The target was a DUF5615 domain-containing protein from Alphaproteobacteria.

Target sequence: MKFLIDANLPDQLTREFVDAGHECTHVETILPRYSPDTTIARIANETGAVVVSRDSDYAQFSRDGLLTAPLIWVRLGNLRRAALAAAIRSRLPAIINSIEAGERIIVIR

Starting antibody Fv, with VH and VL each numbered sequentially: VH: EVQLQQSGAELVRAGSSVKMSCKASGYTFTFYAINWVKQRPGQGLEWIGYINPDKGSTKYNEKFKGKTTLTVDKSSSTAYMQLRSLTSEDSAVYFCARMINLFASDEGYYWGQGTTLTVSS VL: DISMTQGTSSLSARLGDRVTISCRASQDISNGLNWYQQKPDGTVSLLIYYADYLASGVPSRFSGSGSGTDYSLTISTLEQEDIATYFCQQSYLLPYTFGGGTKLEIK

The two are predicted to dock like this:
Amino acid sequence: MKFLIDANLPDQLTREFVDAGHECTHVETILPRYSPDTTIARIANETGAVVVSRDSDYAQFSRDGLLTAPLIWVRLGNLRRAALAAAIRSRLPAIINSIEAGERIIVIR
Amino acid sequence: EVQLQQSGAELVRAGSSVKMSCKASGYTFTFYAINWVKQRPGQGLEWIGYINPDKGSTKYNEKFKGKTTLTVDKSSSTAYMQLRSLTSEDSAVYFCARMINLFASDEGYYWGQGTTLTVSS
Amino acid sequence: DISMTQGTSSLSARLGDRVTISCRASQDISNGLNWYQQKPDGTVSLLIYYADYLASGVPSRFSGSGSGTDYSLTISTLEQEDIATYFCQQSYLLPYTFGGGTKLEIK
């Protein structure tokens, strides 16, 4: 499965997805800083990548049909990077199951 | 109002097949998996599997592979479960459900009323 | 498969009592734990999801707690309408699995 991590999340999250056997790219490795959310959504749709972001705008894009790729919406509080990574790692099997079942918006809370 | 309306009770002979239905209304059918759950009288609940209504892809509990086929008709927003080679062990109430996942985007969940299957010898 | 064990299959309590129903998973399920109520008429309703989130429309006397392998459902003040069977269910790994149920009766 392919994942695309938005700029509002740390690059180190890519390791959690890669360690689980997935492809993962942080948007800042392929796009200018502060690229519009609509650009990121278009790339996700074209590549089939799951968007990973804190930004509620992607949830609205999914409801509006602008984002057809799945969304992982991180609504965890202001965690330190290590705690955030651990939270994703522990939940990742269930996240993958939800995406495969057809859930478009996966909320991490 | 969201509803999962299941087909009526079935009385069928051992060795035959049965196909029951689950009609969804009040939400976008293709956005959520339809799960199927078995409950024998006075016993617990067993997850049979789910179907992704958009792709038609399925996941089965290994215990029910070969027994069960899940399908959907998108045009009527209806999920189906077929059981084959029926035995008395298949006598149960069967639920369809939109179950909340660990990470659901909304709190929406819904269970059908159940379909009672009685398998006679 | 992850087995789910509920500590008792039946429980009697008085109106107004605080009731706790336990559930144990055979492995860490990272709060991927739901609680269901099945009324005597067979109707199944979600009470709690993700271990401690109250489902919409569920009275605040219900709460969930726990982590790792050990989880609990609590009814702070038992009411007549709470006569039901309560099931835990893990949603962490496929196949999803249920506890055996706890039948709650008013004595």

All structures and effects on binding reported here came from computation, not experiment.

The first round combined VH Y32H in CDR-H1 with VL Y50A in CDR-L2. VH Tyr32 had grazed target Glu103, and VL Tyr50 target Arg91 and Arg109. Incorporating the swaps was predicted to boost affinity, and this design became the incumbent. VH His32 and the VH Ala33 backbone hydrogen-bonded to Glu103, while VL Ala50 made no lasting contact. The compact histidine may have suited the carboxylate better, although neither swap was tested alone.

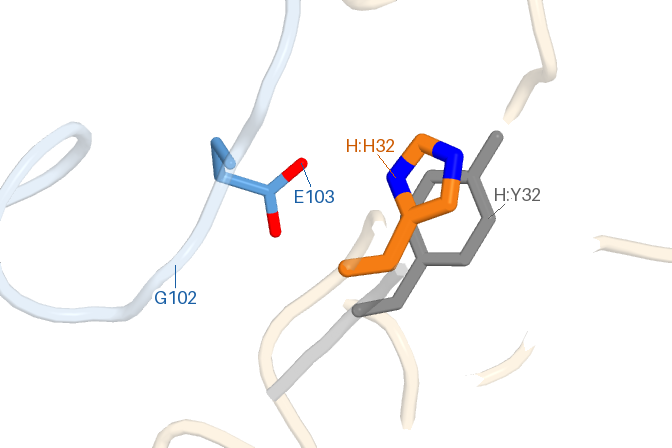
VH Y32H near target Gly102 and Glu103, with the old side chain gray, the new one orange and target residues blue. Dashes in these pictures mark polar contacts in a single prediction; the text goes by what most predictions agree on, which may be fewer bonds.

Round 2 paired VH H32L with VL Y53D, replacing the histidine bonded to target Glu103 and a tyrosine resting against target Arg109. Computed against the incumbent, the outcome was strongly negative for binding. VL Asp53 formed a salt bridge with Arg109, but VH Leu32 could not hydrogen-bond to Glu103, and the VH Ala33 bond also disappeared. Leaving that carboxylate against a hydrocarbon was probably costly.

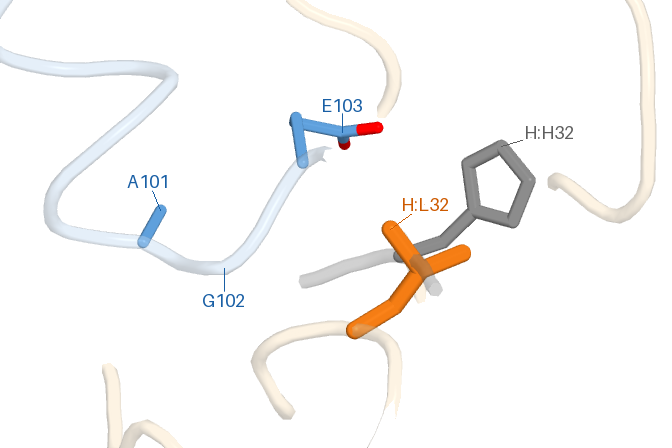
VH H32L near target Ala101, Gly102 and Glu103.

Round 3 introduced VH T30Q and K59Y. VH Thr30 had skimmed target Gly102 and Arg104, and VH Lys59 had formed a salt bridge with target Glu100. The changes decreased the binder's predicted affinity. VH Gln30 remained peripheral, VH Tyr59 made no stable contact, and VH His32 lost its packing against target Glu103. Either loss could have contributed.

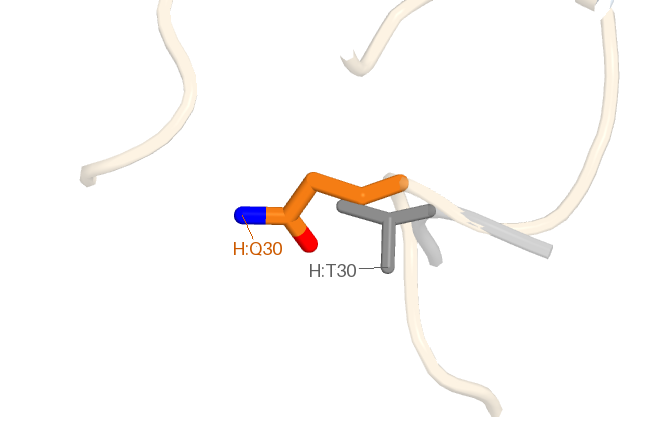
VH T30Q, with no target residue close enough to be drawn.

Round 4 made the CDR-H2 swaps VH I51F and S57E, at residues that lightly touched target Ala101 and Glu100, respectively. Incorporating them was predicted to reduce affinity. VH Phe51 had no consistent contact, and VH Glu57 put a negative charge near Glu100. VH His32 also let go of target Glu103, suggesting an unfavorable shift of the neighboring loop.

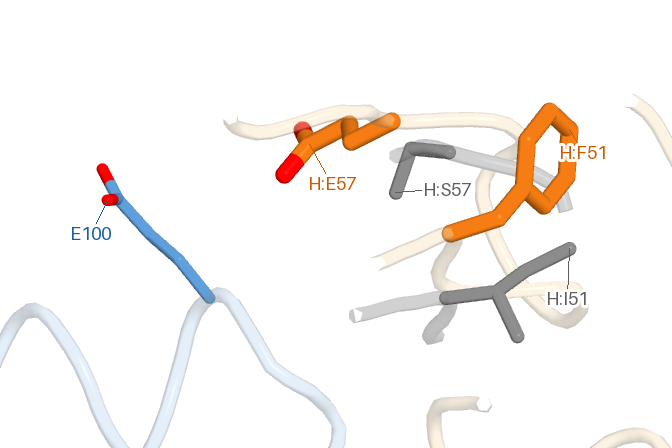
VH S57E and I51F, shown with target Glu100.

Round 5 altered CDR-H3 with VH N101H and S105N. VH Asn101 had hydrogen-bonded to target Ser98, and VH Ser105 had brushed target Ile105. The computed outcome was negative for binding. VH His101 lay against target Ser98 and Glu103, with a backbone bond to Ser98, while VH Asn105 stayed marginal. VH His32 lost its packing against Glu103, possibly through crowding by the new ring.

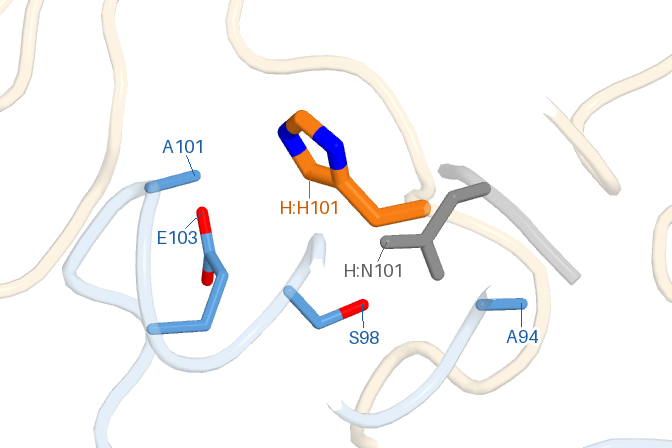
VH N101H among target Ala94, Ser98, Ala101 and Glu103.

Round 6 tested VH I34M and L102G. VH Ile34 had no regular target contact, whereas VH Leu102 lay against Arg91 and Ala94 on a target helix. The changes increased predicted affinity, and both were carried forward. VH Met34 stayed out of the interface, and VH Gly102 only grazed Ala94. The contacts did not explain the gain, though glycine may have relaxed CDR-H3.

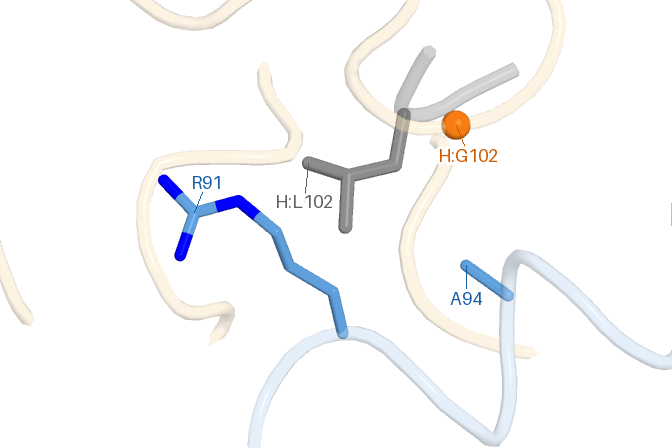
VH L102G beside target Arg91 and Ala94.

Round 7 combined VH F31M and S57P. VH Phe31 had leaned on target Arg104 and shared a backbone hydrogen bond with it, while VH Ser57 had skimmed target Glu100. Incorporating the pair was expected to reduce affinity. VH Pro57 pressed against Glu100, and VH Met31 still met Arg104 but without the bond. A flat aromatic ring may have supported the arginine better.

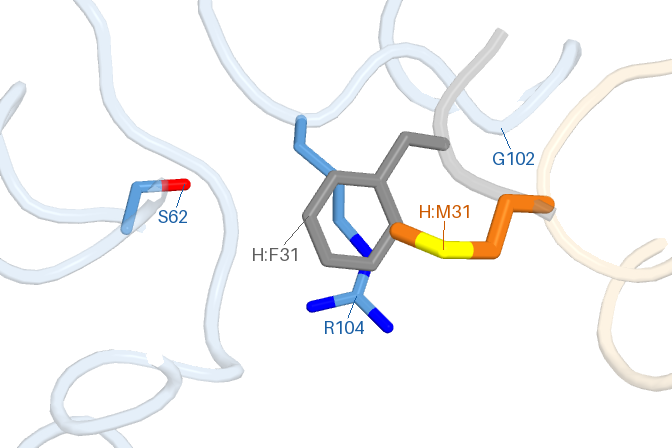
VH F31M near target Ser62, Gly102 and Arg104.

Round 8 introduced VH S57T, at the residue near target Glu100, and VH N101R, replacing an asparagine nestled against target Ser98 and Glu103. Against the incumbent, the computed outcome was sharply negative for binding. VH Thr57 remained marginal, and VH Arg101 made only glancing contacts, with no salt bridge to Glu103. The site was probably too tight for arginine.

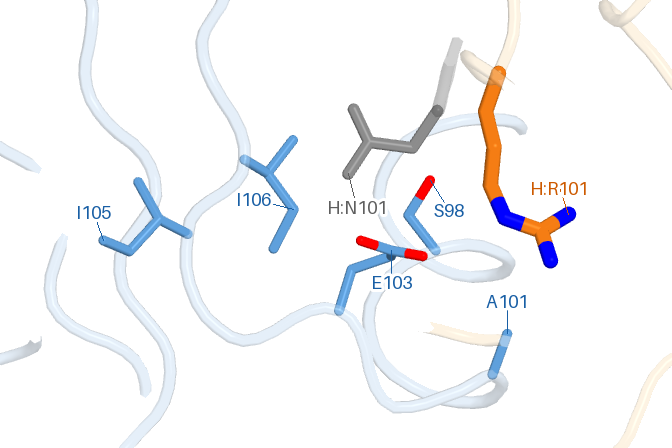
VH N101R among target Ser98, Ala101, Glu103, Ile105 and Ile106.

Round 9 revisited VH K59Y, now with VL L94Q in CDR-L3. The old residues had supplied the salt bridge to target Glu100 and packing against target Asn97. The changes left predicted affinity essentially unaltered, and the incumbent stayed. Neither new side chain engaged the target, but VH Asp54 gained a salt bridge with target Arg104, perhaps in compensation. The VH Lys59 bridge thus appeared dispensable here.

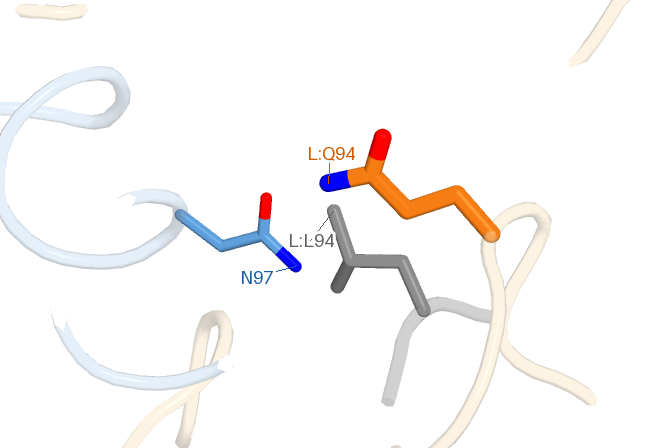
VL L94Q beside target Asn97.

Round 10 paired VH A33I with VL Y53F. VH Ala33 had contacted target Ala101 and bonded to Glu103 through its backbone, and VL Tyr53 had rested on target Arg109. Incorporating the swaps was predicted to reduce affinity greatly. Both positions kept their packing, but VH residues 31, 32, 33 and 52 lost hydrogen bonds to the target. The branched isoleucine plausibly pried this close-fitting patch apart.

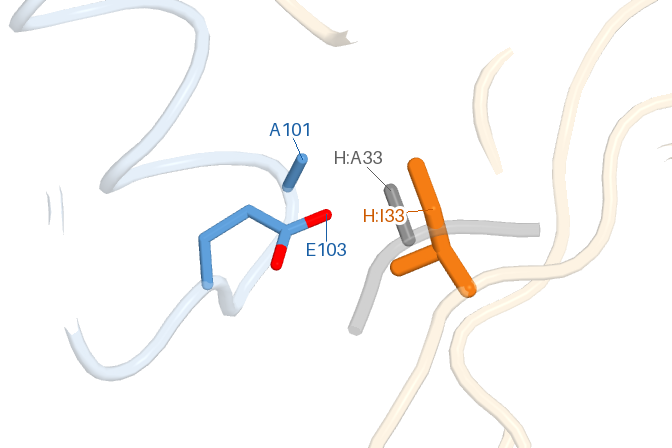
VH A33I near target Ala101 and Glu103.

Round 11 made VH N52H and K59N. VH Asn52 had bonded to the backbone of target Glu100 and lain against Ala101 and Gly102, while VH Lys59 had paired with the Glu100 side chain. The computed outcome was strongly negative for binding. VH His52 retained only the Gly102 contact, VH Asn59 had none, and the backbone bonds of VH Phe31 and Ala33 vanished. Given round 9, the loss of VH Asn52 was the likelier cause.

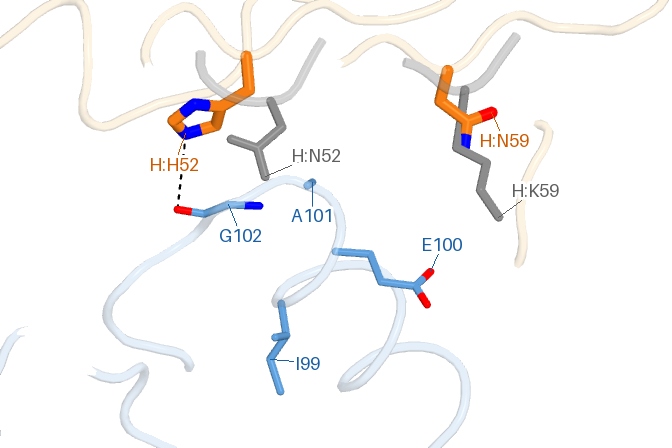
VH N52H and K59N, shown with target Ile99, Glu100, Ala101 and Gly102.

Round 12 replaced the same asparagine through VH N52S, alongside VL L94V at the leucine contacting target Asn97. The changes decreased the binder's predicted affinity. Both shorter side chains scarcely reached the target, and the same VH backbone bonds were lost. With larger and smaller replacements behaving alike, asparagine seemed to have the reach and polarity needed to anchor this patch.

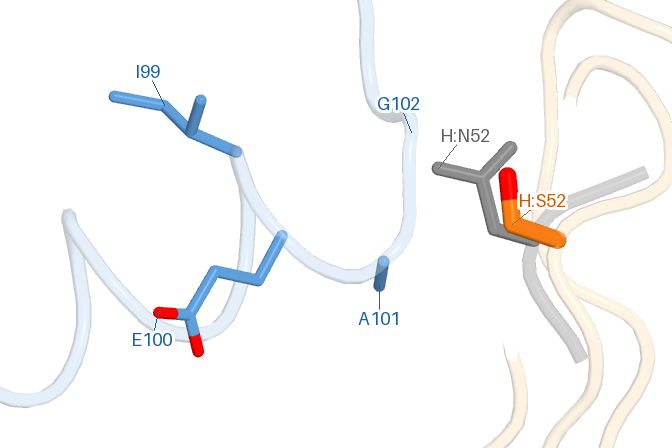
VH N52S near target Ile99, Glu100, Ala101 and Gly102.

Round 13 introduced VH N101K and G102K. VH Asn101 had sat against target Ser98 and Glu103, and VH Gly102 had grazed target Ala94. Incorporating the lysines was predicted to reduce affinity severely. The complex could not be modelled reliably, so no contacts could be assigned. The result was consistent with limited room at VH position 101.

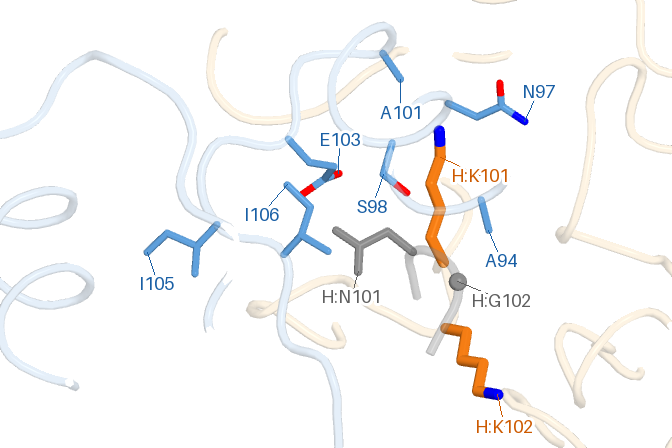
VH N101K and G102K, shown with target residues including Ala94, Ser98 and Glu103.

Round 14 combined VH S105D with VL G32Y in CDR-L1. VH Ser105 had skimmed target Val107 and Arg109, and VL Gly32 had no persistent contact. The computed outcome was strongly positive for binding, giving a new incumbent. VH Asp105 formed a salt bridge with target Arg63 and met Ile105, while VL Tyr32 covered target Arg91 and Ala94. VH Phe103 shifted from Arg91 to Val107 and Arg109, and VH Asp54 paired with Arg104. Charge pairing and added helix coverage may both have helped.

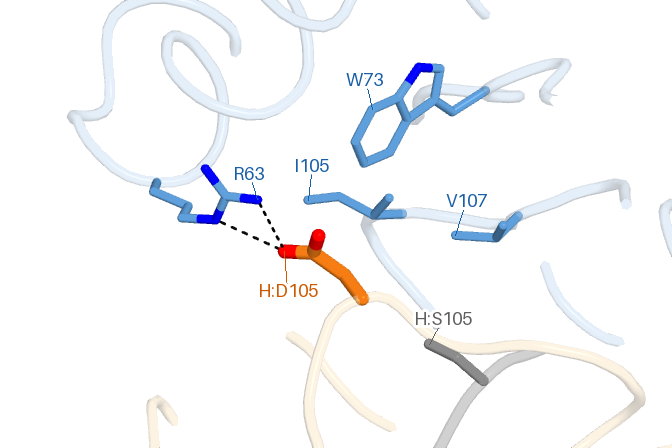
VH S105D near target Arg63, Trp73, Ile105 and Val107, with the old binder laid onto the new pose.

Round 15 tested VH F103W and VL Y53R. VH Phe103 had lain across target Val107 and Arg109, and VL Tyr53 had only brushed Arg109. The changes did not appreciably alter predicted affinity and were not kept. VH Trp103 additionally reached target Arg91, while VL Arg53 brought a like charge against Arg109. Extra packing and repulsion may have cancelled.

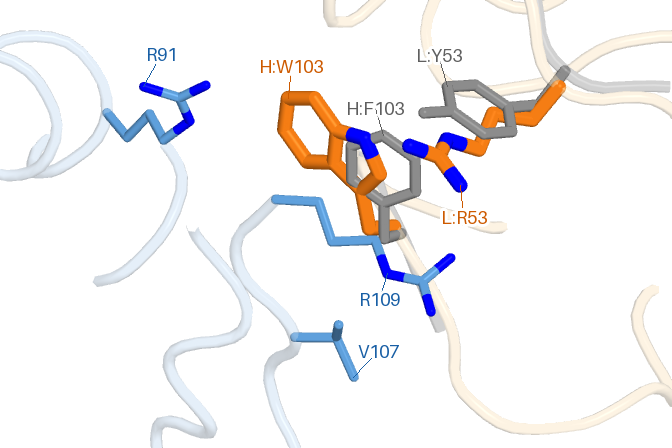
VH F103W and VL Y53R, shown with target Arg91, Val107 and Arg109.

Round 16 paired VH F31I with VL L93S. VH Phe31 had held target Arg104 through packing and a backbone bond, and VL Leu93 had lightly touched target Pro93 and Asn97. Incorporating the swaps was predicted to reduce affinity substantially. VL Ser93 stayed marginal, VH Ile31 kept only the packing, and the VH Asp54 bridge to Arg104 broke. As with methionine, an aliphatic side chain seemed a poor substitute for the ring.

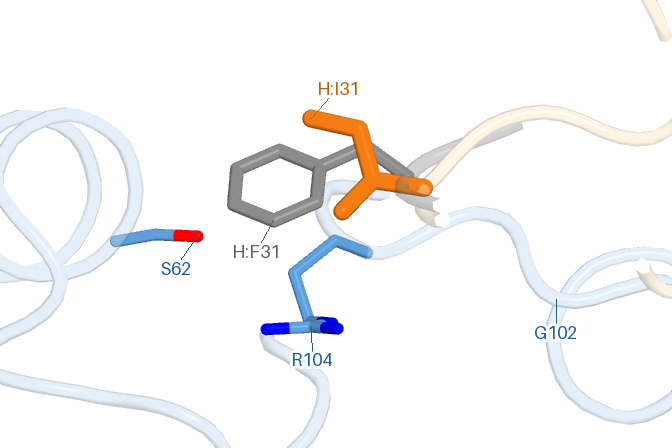
VH F31I near target Ser62, Gly102 and Arg104.

The best design overall came from round 14 and carried VH Y32H, I34M, L102G and S105D with VL G32Y and Y50A. Its interface was modelled confidently, and its predicted binding far exceeded that of the start.

Final sequence: VH: EVQLQQSGAELVRAGSSVKMSCKASGYTFTFHAMNWVKQRPGQGLEWIGYINPDKGSTKYNEKFKGKTTLTVDKSSSTAYMQLRSLTSEDSAVYFCARMINGFADDEGYYWGQGTTLTVSS VL: DISMTQGTSSLSARLGDRVTISCRASQDISNYLNWYQQKPDGTVSLLIYAADYLASGVPSRFSGSGSGTDYSLTISTLEQEDIATYFCQQSYLLPYTFGGGTKLEIK

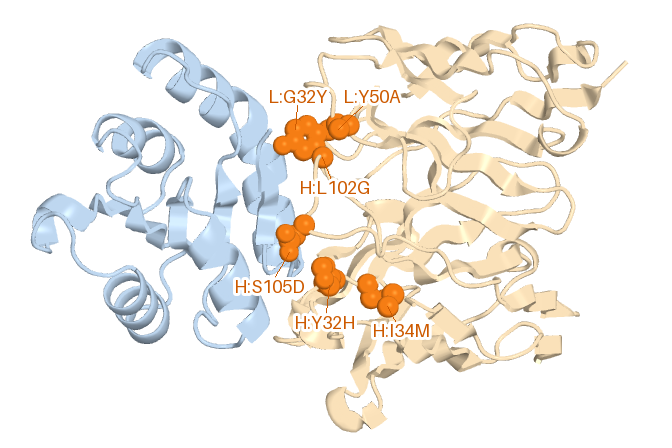
The final complex, with the target pale blue, the binder pale orange and side chains differing from the start as orange spheres.

The predictions favored a close, hydrogen-bonded fit around target Glu100 to Arg104, using an aromatic ring at VH 31, histidine at VH 32, a small residue at VH 33 and asparagine at VH 52. They also favored acidic residues at VH 54 and 105 facing target Arg104 and Arg63, an aromatic at VH 103 over target Val107 and Arg109, and tyrosines at VL 32 and 92 along the target helix. Bulk at VH 33 or 101, aliphatic residues at VH 31 or 32, and replacement of VH Asn52 were disfavored, although these readings rested on paired swaps. A new salt bridge did not rescue a design that weakened the hold on target Glu103.